# Fitting a minibinder to a bacterial DUF1353 protein

A phenylalanine sits at the end of one of the target's helices, offering its aromatic ring to a binder. The site stretches from there across helices dotted with charged residues to the edge of a β-strand. The target is a bacterial DUF1353 domain-containing protein, and the starting design is a 66-residue minibinder with three helices and a strand.

Target sequence: MIKLYAPDSYVAASAAVRCQVVNGCGPGGWKVDLIPDTMWGLSVAPACDIHDWMYATGQTIADKDEADRTFLNNVLRLIDGADGWFNQLWLVKKLRRLRAREYYEAVHLFGGPAFWAGKNPDTHLIAACEASARA

Starting design: NIHGAVKAYRQYLKEAKEKLKTAGPEERKAILDKLRSPRAKSDEIVKNRDAKNEANASRFKEIEVQ

Modelled complex:
């Protein structure tokens, strides 16, 4: 019943292709995953999967910014729409929203290595660094 | 990898807090400005998320999860 916002390319991709591209913050990457995909029992894995897809398929710093913004939007949708009295407690939602913003701020500032991994760094990295320095 | 970025951000915040204990006025302002910038961006996203989703509707769809 919760609706997340995803790019057309993610929606069109098969489950098998999504699995090969996405190594989200969930069980698929648990070997290097030291932080769980939950916020006080609420799974944010669906938002992480879309973010990983957008990181993997993005080509420009604008694509990274869009991925990070989409991630925060989607986590907020998961928090606000979660079923059950515990998930709808005012304090629980408040704490989860604060953590969602922390996660956004983290990937905004430190997500660059993950975004650029495996891409052609000669051109895109130089351009992204110059654009970031001017902004 | 979100988890790596979160670890780095938490360390960054810890180091910033330590620097603020001994920072002069100019260094303090610089540190606080750097901490405020990502917070301001997240505020803007929260305030304007519906408008930005609509602007991107040609490339994005809503999908059901649960």
């Amino acid at each position: 019943m919760i609706k997340l916002y995803a790019p057309d390319s993610y929606v069109a991709a098969s489950a098998a292709v999504r699995c090969q591209v996405v190594n989200g913050c969930g069980p698929g990457g648990w070997k290097v995953d030291l932080i769980p995909d939950t916020m006080w029992g609420l799974s944010v894995a669906p938002a992480c999967d879309i973010h990983d897809w957008m990181y993997a398929t993005g080509q420009t710093i604008a694509d990274k910014d869009e991925a990070d913004r989409t991630f925060l939007n989607n986590v907020l949708r998961l928090i606000d729409g979660a079923d059950g009295w515990f998930n709808q407690l005012w304090l629980v939602k408040k704490l989860r929203r604060l953590r969602a913003r922390e996660y956004y701020e983290a990937v905004h500032l430190f997500g660059g290595p993950a975004f650029w991994a495996g891409k052609n760094p000669d051109t895109h990295l130089i351009a992204a660094c110059e654009a970031s320095a001017r902004a | 990898n979100i988890h790596g970025a979160v670890k780095a951000y938490r360390q960054y915040l810890k180091e910033a807090k330590e620097k603020l204990k001994t920072a002069g006025p100019e260094e303090r302002k610089a540190i606080l400005d750097k901490l405020r910038s990502p917070r301001a961006k997240s505020d803007e996203i929260v305030k304007n998320r519906d408008a930005k989703n609509e602007a991107n509707a040609s490339r994005f769809k809503e999908i059901e999860v649960q």

Every structure and outcome here is computed, and none has been confirmed by experiment. Each mutant is built on the best design so far, the incumbent, and its substitutions carry forward only if predicted binding improves.

## 1. Position 61

The first mutant has methionine in place of Lys61, a binder strand residue that pairs backbones with target Ala6, touches Val11 and forms a salt bridge with Asp8. With methionine in place, predicted binding stays about level. The salt bridge goes while the pairing and packing remain, suggesting that this charge pair adds little.

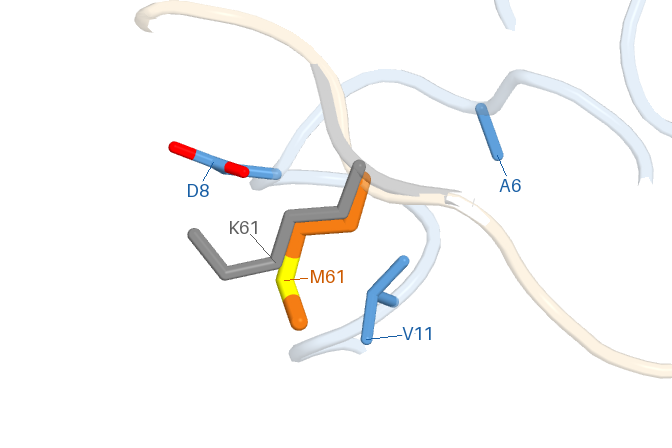
Methionine in place of Lys61 near target Ala6, Asp8 and Val11, with the old side chain gray, the new one orange and target residues blue. The close-ups each come from a single predicted structure, whose polar contacts are dashed; the text follows the consensus of the predictions, so the two can differ.

## 2. Positions 44 and 52

Glutamine replaces Glu44, which has no steady target contact from helix 2, and tyrosine replaces Lys52, which lies against target Arg69 from helix 3. This variant shows improved predicted binding and becomes the incumbent.

Tyr52 rests on target Asn73, while Gln44 still has no steady partner. The broad ring may cover this polar surface better, but the substitutions also remove two charges, and neither can take sole credit.

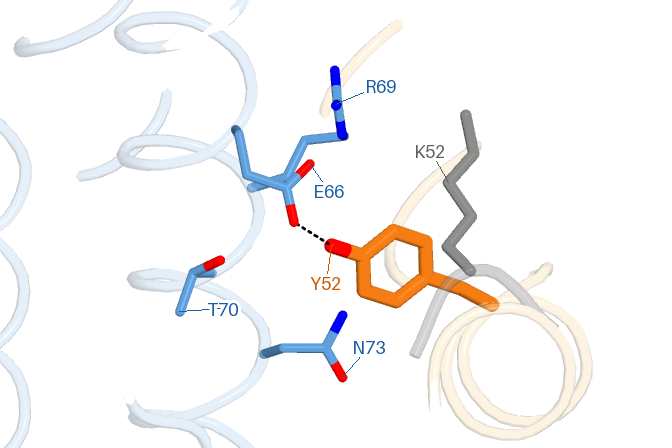
Tyrosine in place of Lys52, with target Glu66, Arg69, Thr70 and Asn73.

## 3. Positions 9 and 60

Next come glutamate in place of Tyr9 and valine in place of Phe60. From helix 1, Tyr9 touches target Glu102, Ala106, Leu109 and Phe110 and hydrogen-bonds to Glu105. From the strand, Phe60 touches target Tyr5 and Glu66.

If we introduce both, we see far looser predicted binding. The binder cannot be placed reliably, so there are no new contacts to read. Lost aromatic packing is a plausible cause.

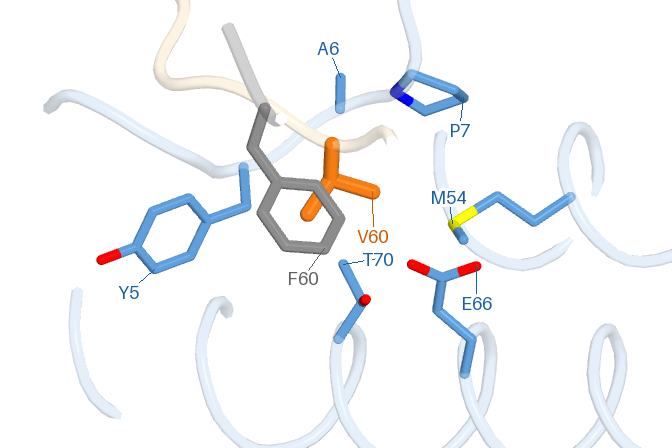
Valine in place of Phe60, with target Tyr5, Pro7, Met54 and Glu66.

## 4. Position 5

This mutant has leucine in place of Ala5, whose methyl group on helix 1 nestles among target Ala106, Val107 and Phe110. The binder is now predicted to bind far less readily.

Leucine loses the Ala106 contact, as does binder Val6, and binder Ile2 leaves target Cys48. The larger side chain probably props the helix away from a surface it needs to approach closely.

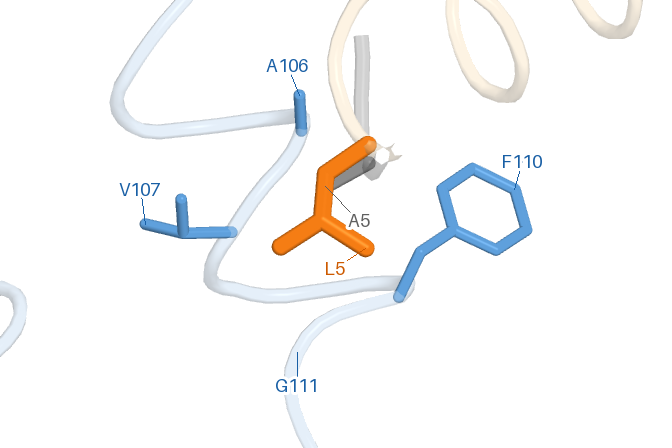
Leucine in place of Ala5, with target Ala106, Val107, Phe110 and Gly111.

## 5. Positions 60 and 63

Tyrosines replace both Phe60 and Ile63 on the strand. Phe60 touches target Tyr5 and Glu66, while Ile63 pairs backbones with target Leu4 and contacts Ala6, Tyr10 and Val11. Following these substitutions, the complex shows impaired predicted binding.

Tyr60 packs more broadly and hydrogen-bonds to target Glu66. Tyr63 reaches target Arg18 but leaves Ala6 and Tyr10. The new hydrogen bonds may not repay that lost packing or the cost of taking hydroxyls out of water.

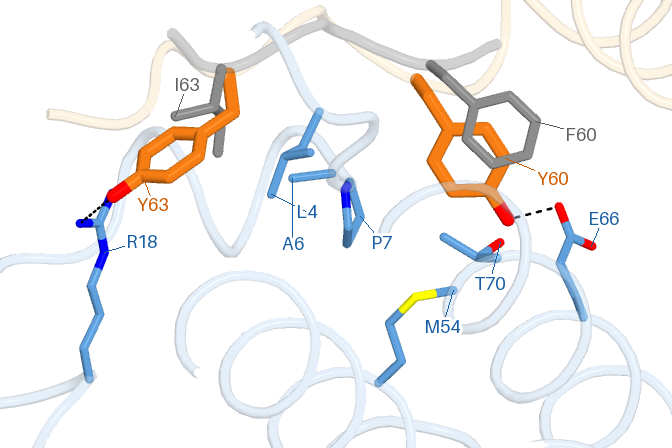
Tyrosines in place of Phe60 and Ile63, with target Leu4, Ala6, Arg18 and Glu66.

## 6. Positions 37 and 39

Helix 2 takes leucine in place of Ser37, which hydrogen-bonds to the backbone of target Ala135, and lysine in place of Arg39, which touches target Glu105 and bonds through its backbone to Arg101. With both in place, computed binding stays roughly level.

Leucine only grazes the target's tail, while lysine keeps the backbone bond and forms a salt bridge with Glu105. The loss and gain may cancel.

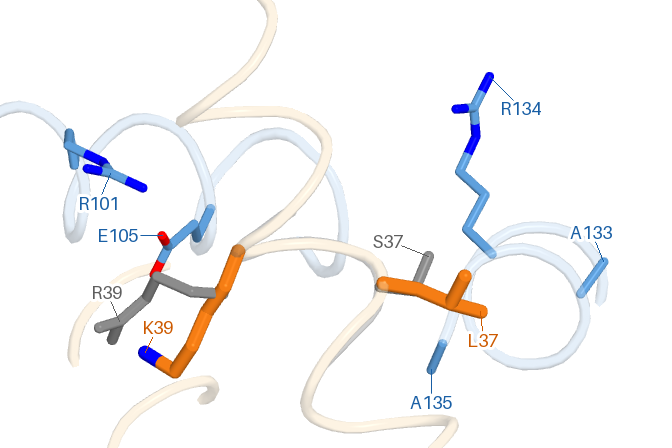
Leucine in place of Ser37 and lysine in place of Arg39, with target Arg101, Glu105, Arg134 and Ala135.

## 7. Positions 49 and 61

Proline replaces Arg49, a loop residue that touches target Leu76 and forms a salt bridge with Asp80. Arginine also replaces Lys61, the strand's partner for target Ala6, Asp8 and Val11. The variant shows reduced predicted binding.

Pro49 merely brushes target Asn73 and Leu76. Arg61 keeps the backbone pairing and salt bridge but loses Val11. Both positions give something up, so the cause is unresolved.

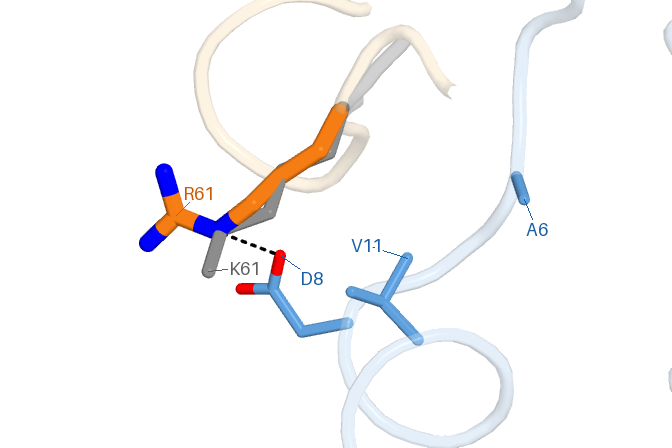
Arginine in place of Lys61, with target Ala6, Asp8 and Val11.

## 8. Position 34

Here glutamate stands in place of Lys34, a helix 2 residue with no lasting hold on the target. If we reverse this charge, we see tighter predicted binding, and the mutant becomes the incumbent.

Glu34 forms a salt bridge with Arg134 near the target's C-terminus. The likely benefit is an attraction where lysine could offer only a like charge.

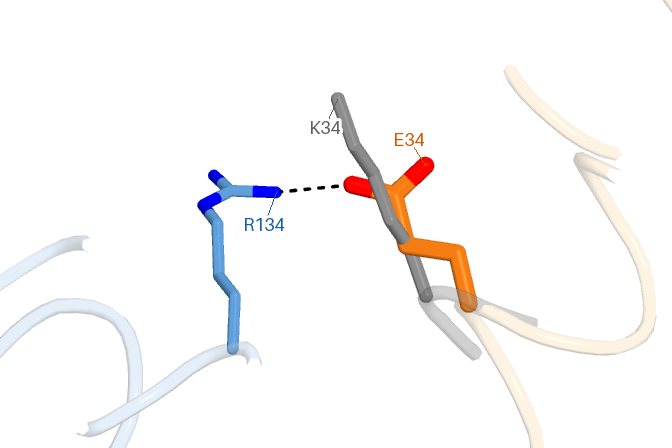
Glutamate in place of Lys34, with target Arg134.

## 9. Positions 49 and 53

Valine replaces loop residue Arg49, the partner of target Leu76 and Asp80, and leucine replaces Asn53, which touches target Tyr5 from helix 3. The binder is now expected to bind far less readily.

Val49 makes only glancing contact, Leu53 lies against target Tyr5 and Asn73, and binder Glu34 loses its salt bridge. Leucine cannot hydrogen-bond through its side chain and may suit this polar patch poorly, though valine could be just as responsible.

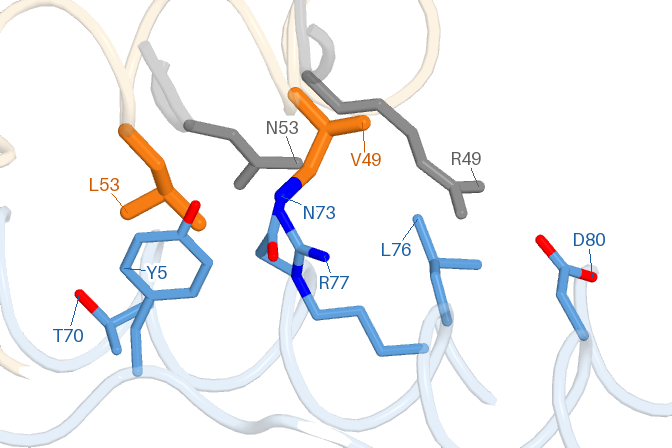
Valine in place of Arg49 and leucine in place of Asn53, with target Tyr5, Asn73, Leu76 and Asp80.

## 10. Positions 6 and 41

Glycine replaces Val6, which sits against target Tyr103 and Ala106 from helix 1. Isoleucine replaces Lys41, which hydrogen-bonds from helix 2 to target His108 and the backbone of Ser132 and Ala133. Following these substitutions, the modelled complex shows severely impaired binding.

Gly6 hardly reaches Ala106, and Ile41 touches target Tyr104 and His108 without hydrogen bonds. Either loss could matter, and glycine may also loosen its helix.

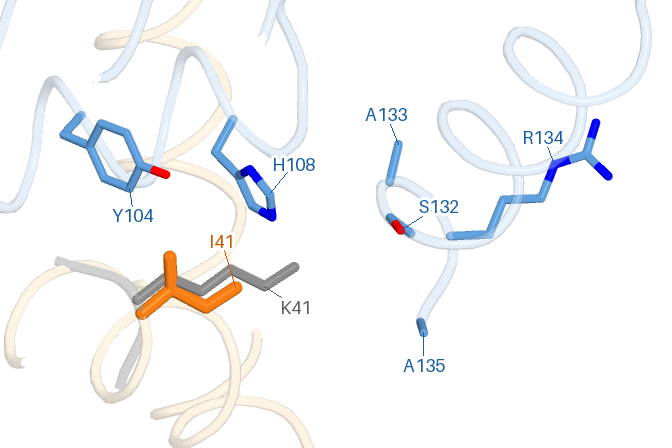
Isoleucine in place of Lys41, with target Tyr104, His108, Ser132 and Ala133.

## 11. Position 5

Leucine in place of Ala5 returns, now on the incumbent carrying Glu34. The alanine still touches target Ala106, Val107 and Phe110. With leucine in place, predicted binding falls sharply.

The same helix 1 contacts disappear as before, along with the Glu34 salt bridge. The repeat strengthens the inference that there is little room here.

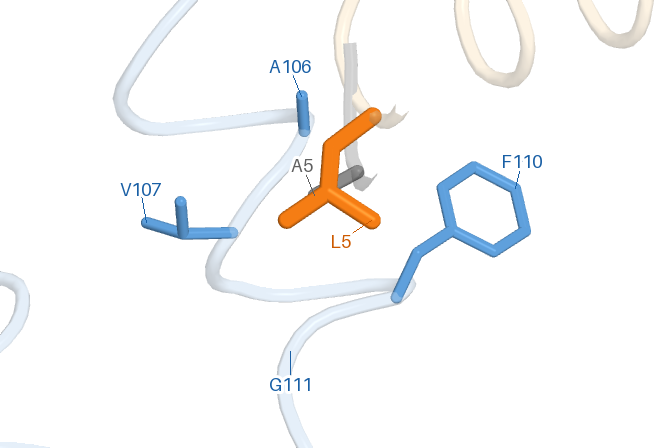
Leucine in place of Ala5, beside target Ala106, Val107, Phe110 and Gly111.

## 12. Position 34

This mutant has tryptophan in place of Glu34, the helix 2 partner of target Arg134. It shows reduced predicted binding. The indole lies against target Leu109 and Arg134, but that packing apparently falls short of the salt bridge it replaces.

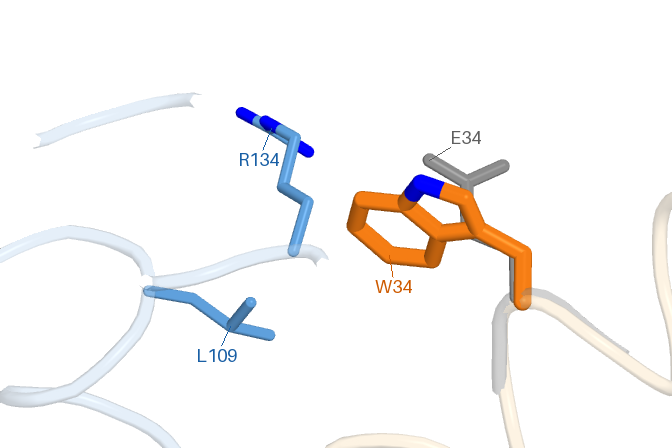
Tryptophan in place of Glu34, with target Leu109 and Arg134.

## 13. Position 66

Asparagine replaces Gln66, the binder's last residue, which only skims target Met1. If we shorten the side chain this way, we see essentially steady predicted binding. Asparagine's contact is just as faint, so this position probably contributes little.

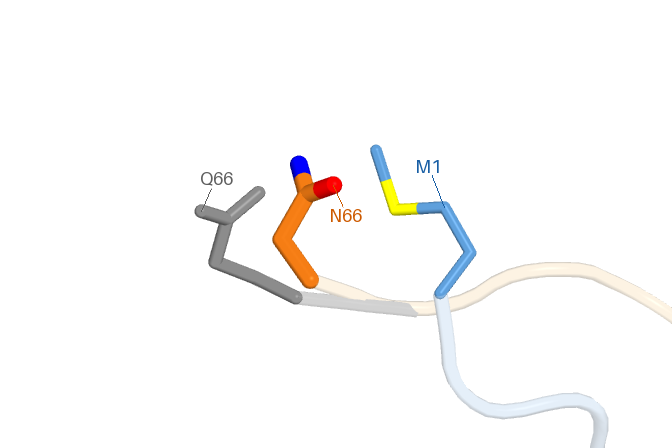
Asparagine in place of Gln66, with target Met1.

## 14. Positions 42 and 53

Arginine replaces Ser42, a helix 2 residue that touches target Tyr104 and hydrogen-bonds to Arg101 and Glu105. Histidine replaces Asn53, which rests on target Tyr5. The binder is now predicted to bind less readily.

Arg42 forms a salt bridge with Glu105 but brings its positive charge close to Arg101, and nearby binder residues lose hydrogen bonds. His53 gains hydrogen bonds to target Thr70 and Asn73. Crowding and repulsion at position 42 are plausible causes, although neither substitution is tested alone.

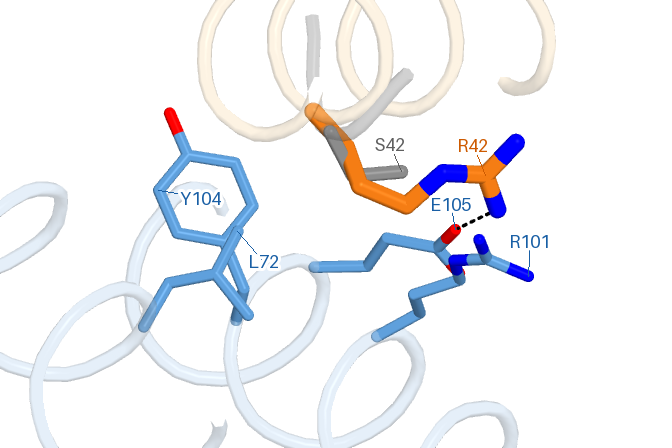
Arginine in place of Ser42, with target Leu72, Arg101, Tyr104 and Glu105.

## 15. Positions 39 and 64

Valine replaces Arg39, whose backbone bonds to target Arg101, and aspartate replaces strand residue Glu64, which touches target Met1 and Lys3. Following these substitutions, the complex shows impaired computed binding.

Val39 keeps the backbone bond and Asp64 gains a salt bridge with Lys3, so the contacts do not explain the drop. Valine's modest fit to helices or aspartate's poor fit to strands may contribute.

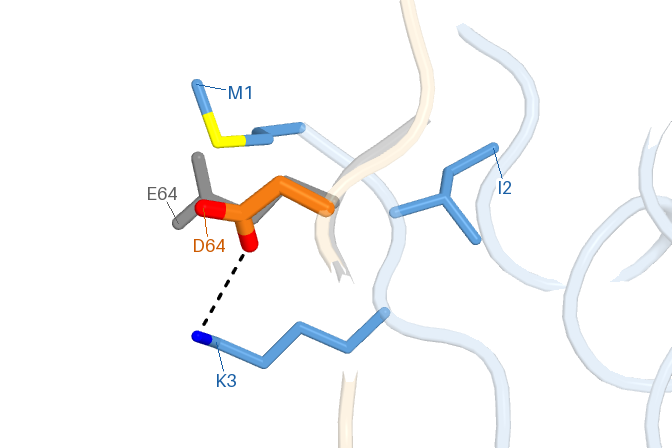
Aspartate in place of Glu64, with target Met1, Ile2 and Lys3.

## 16. Position 41

Helix 2 takes arginine in place of Lys41, the hydrogen-bond partner of target His108, Ser132 and Ala133. In this variant, predicted binding is about as strong as in the incumbent, so lysine stays.

Arginine keeps the bonds to His108 and Ser132, suggesting that either long, positively charged donor can serve.

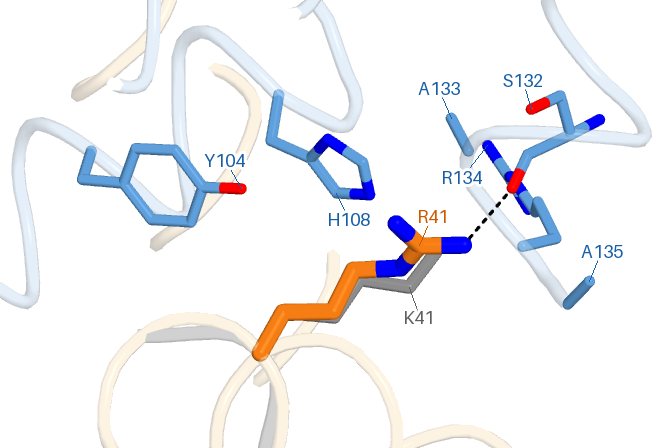
Arginine in place of Lys41, with target Tyr104, His108, Ser132 and Ala133.

## 17. Positions 41 and 53

Glutamate now replaces Lys41 beside target His108, Ser132 and Ala133, while histidine replaces Asn53 beside target Tyr5. With both in place, predicted binding falls.

His53 again bonds to target Thr70 and Asn73. Glu41 touches only target Tyr104, and binder Glu34 loses its salt bridge. A carboxylate cannot donate hydrogen bonds to backbone carbonyls, which may explain the decline, though histidine could share the blame.

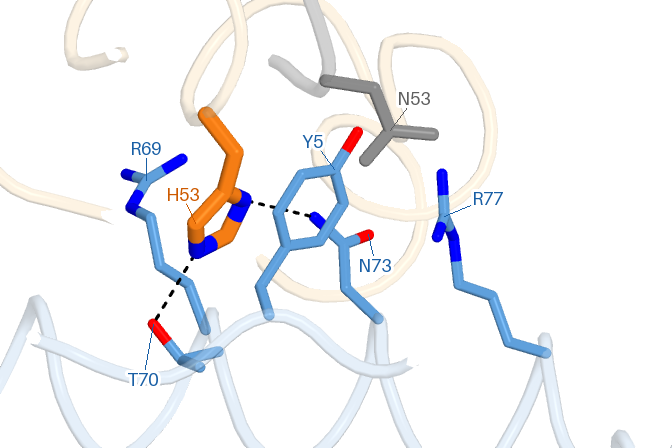
Histidine in place of Asn53, with target Tyr5, Thr70 and Asn73.

## 18. Positions 38 and 49

Isoleucine replaces Pro38, which touches target Glu105 and Leu109 from helix 2. Proline replaces loop residue Arg49, which contacts target Leu76 and Asp80 but sits near the like charge of Arg97. The variant shows improved predicted binding and becomes the incumbent.

Ile38 keeps the same partners. Pro49 settles against target Leu76 and Asn73, with a backbone hydrogen bond to the latter. Binder Val46 now reaches target Leu72, and binder Arg39 forms a salt bridge with Glu105. Because Pro49 also appears in the unsuccessful seventh mutant, the benefit may come from isoleucine or from the combination.

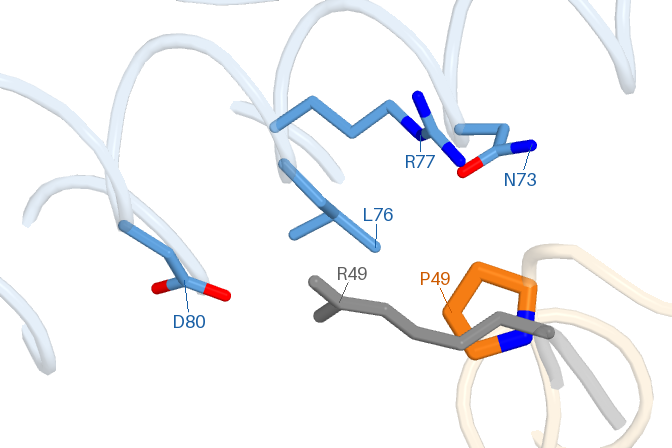
Proline in place of Arg49, with target Asn73, Leu76, Arg77 and Asp80.

## 19. Position 9

Glutamate in place of Tyr9 now appears alone. The tyrosine spans target Glu102, Ala106, Leu109 and Phe110 and hydrogen-bonds to Glu105. In this variant, predicted binding is far weaker than in the incumbent.

Glu9 loses the hydrogen bond and the contacts with Glu102 and Leu109, and it sets a negative charge beside Glu105. Lost packing and repulsion probably combine, and they may also account for much of the third mutant's decline.

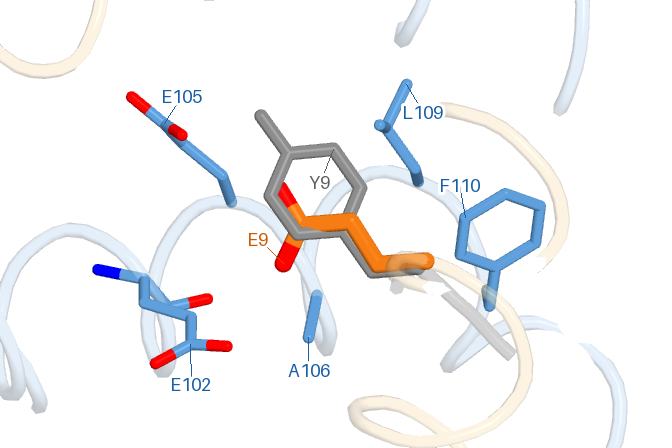
Glutamate in place of Tyr9, with target Glu102, Glu105, Ala106, Leu109 and Phe110.

## The resulting design

The best design overall is mutant 18, which carries Glu34, Ile38, Gln44, Pro49 and Tyr52. Its predicted binding is far better than the starting design's, and its interface is modelled with confidence.

Final sequence: NIHGAVKAYRQYLKEAKEKLKTAGPEERKAILDELRSIRAKSDQIVKNPDAYNEANASRFKEIEVQ

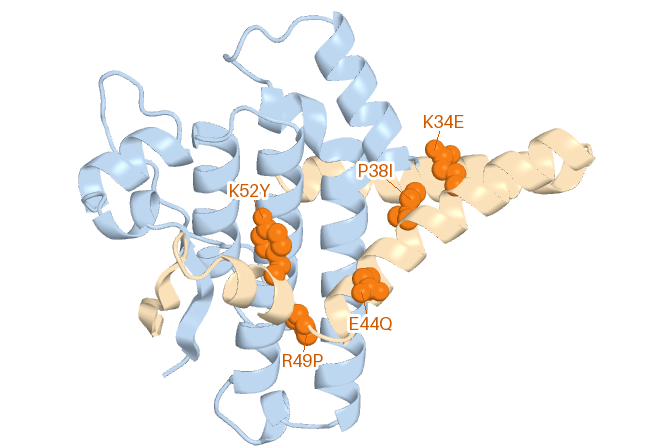
The whole final complex, with the target pale blue, the binder pale orange and side chains that differ from the start as orange spheres.

## What this target wants

Around target Ala106 and Phe110, the predictions favor a closely fitted helix with a small alanine at binder position 5 and an aromatic tyrosine at 9. Bulk at 5 and an acid at 9 are the clearest things to avoid. Paired substitutions also suggest keeping a hydrophobic side chain at 6.

Near the target's C-terminus, they favor an acid at binder position 34 to meet target Arg134, and lysine or arginine at 41 to reach target His108 and the tail's backbone. A small polar residue at 42 appears to suit the space between target Arg101 and Glu105. Binder Gln44 with Tyr52, and Ile38 with Pro49, are supported only as pairs.

Along the strand, the predictions favor keeping the backbone pairing and the hydrophobic binder residues Phe60 and Ile63, though neither residue is tested alone. Positions 61 and 66 appear more forgiving. Throughout, a new hydrogen bond or salt bridge needs weighing against the contacts it displaces.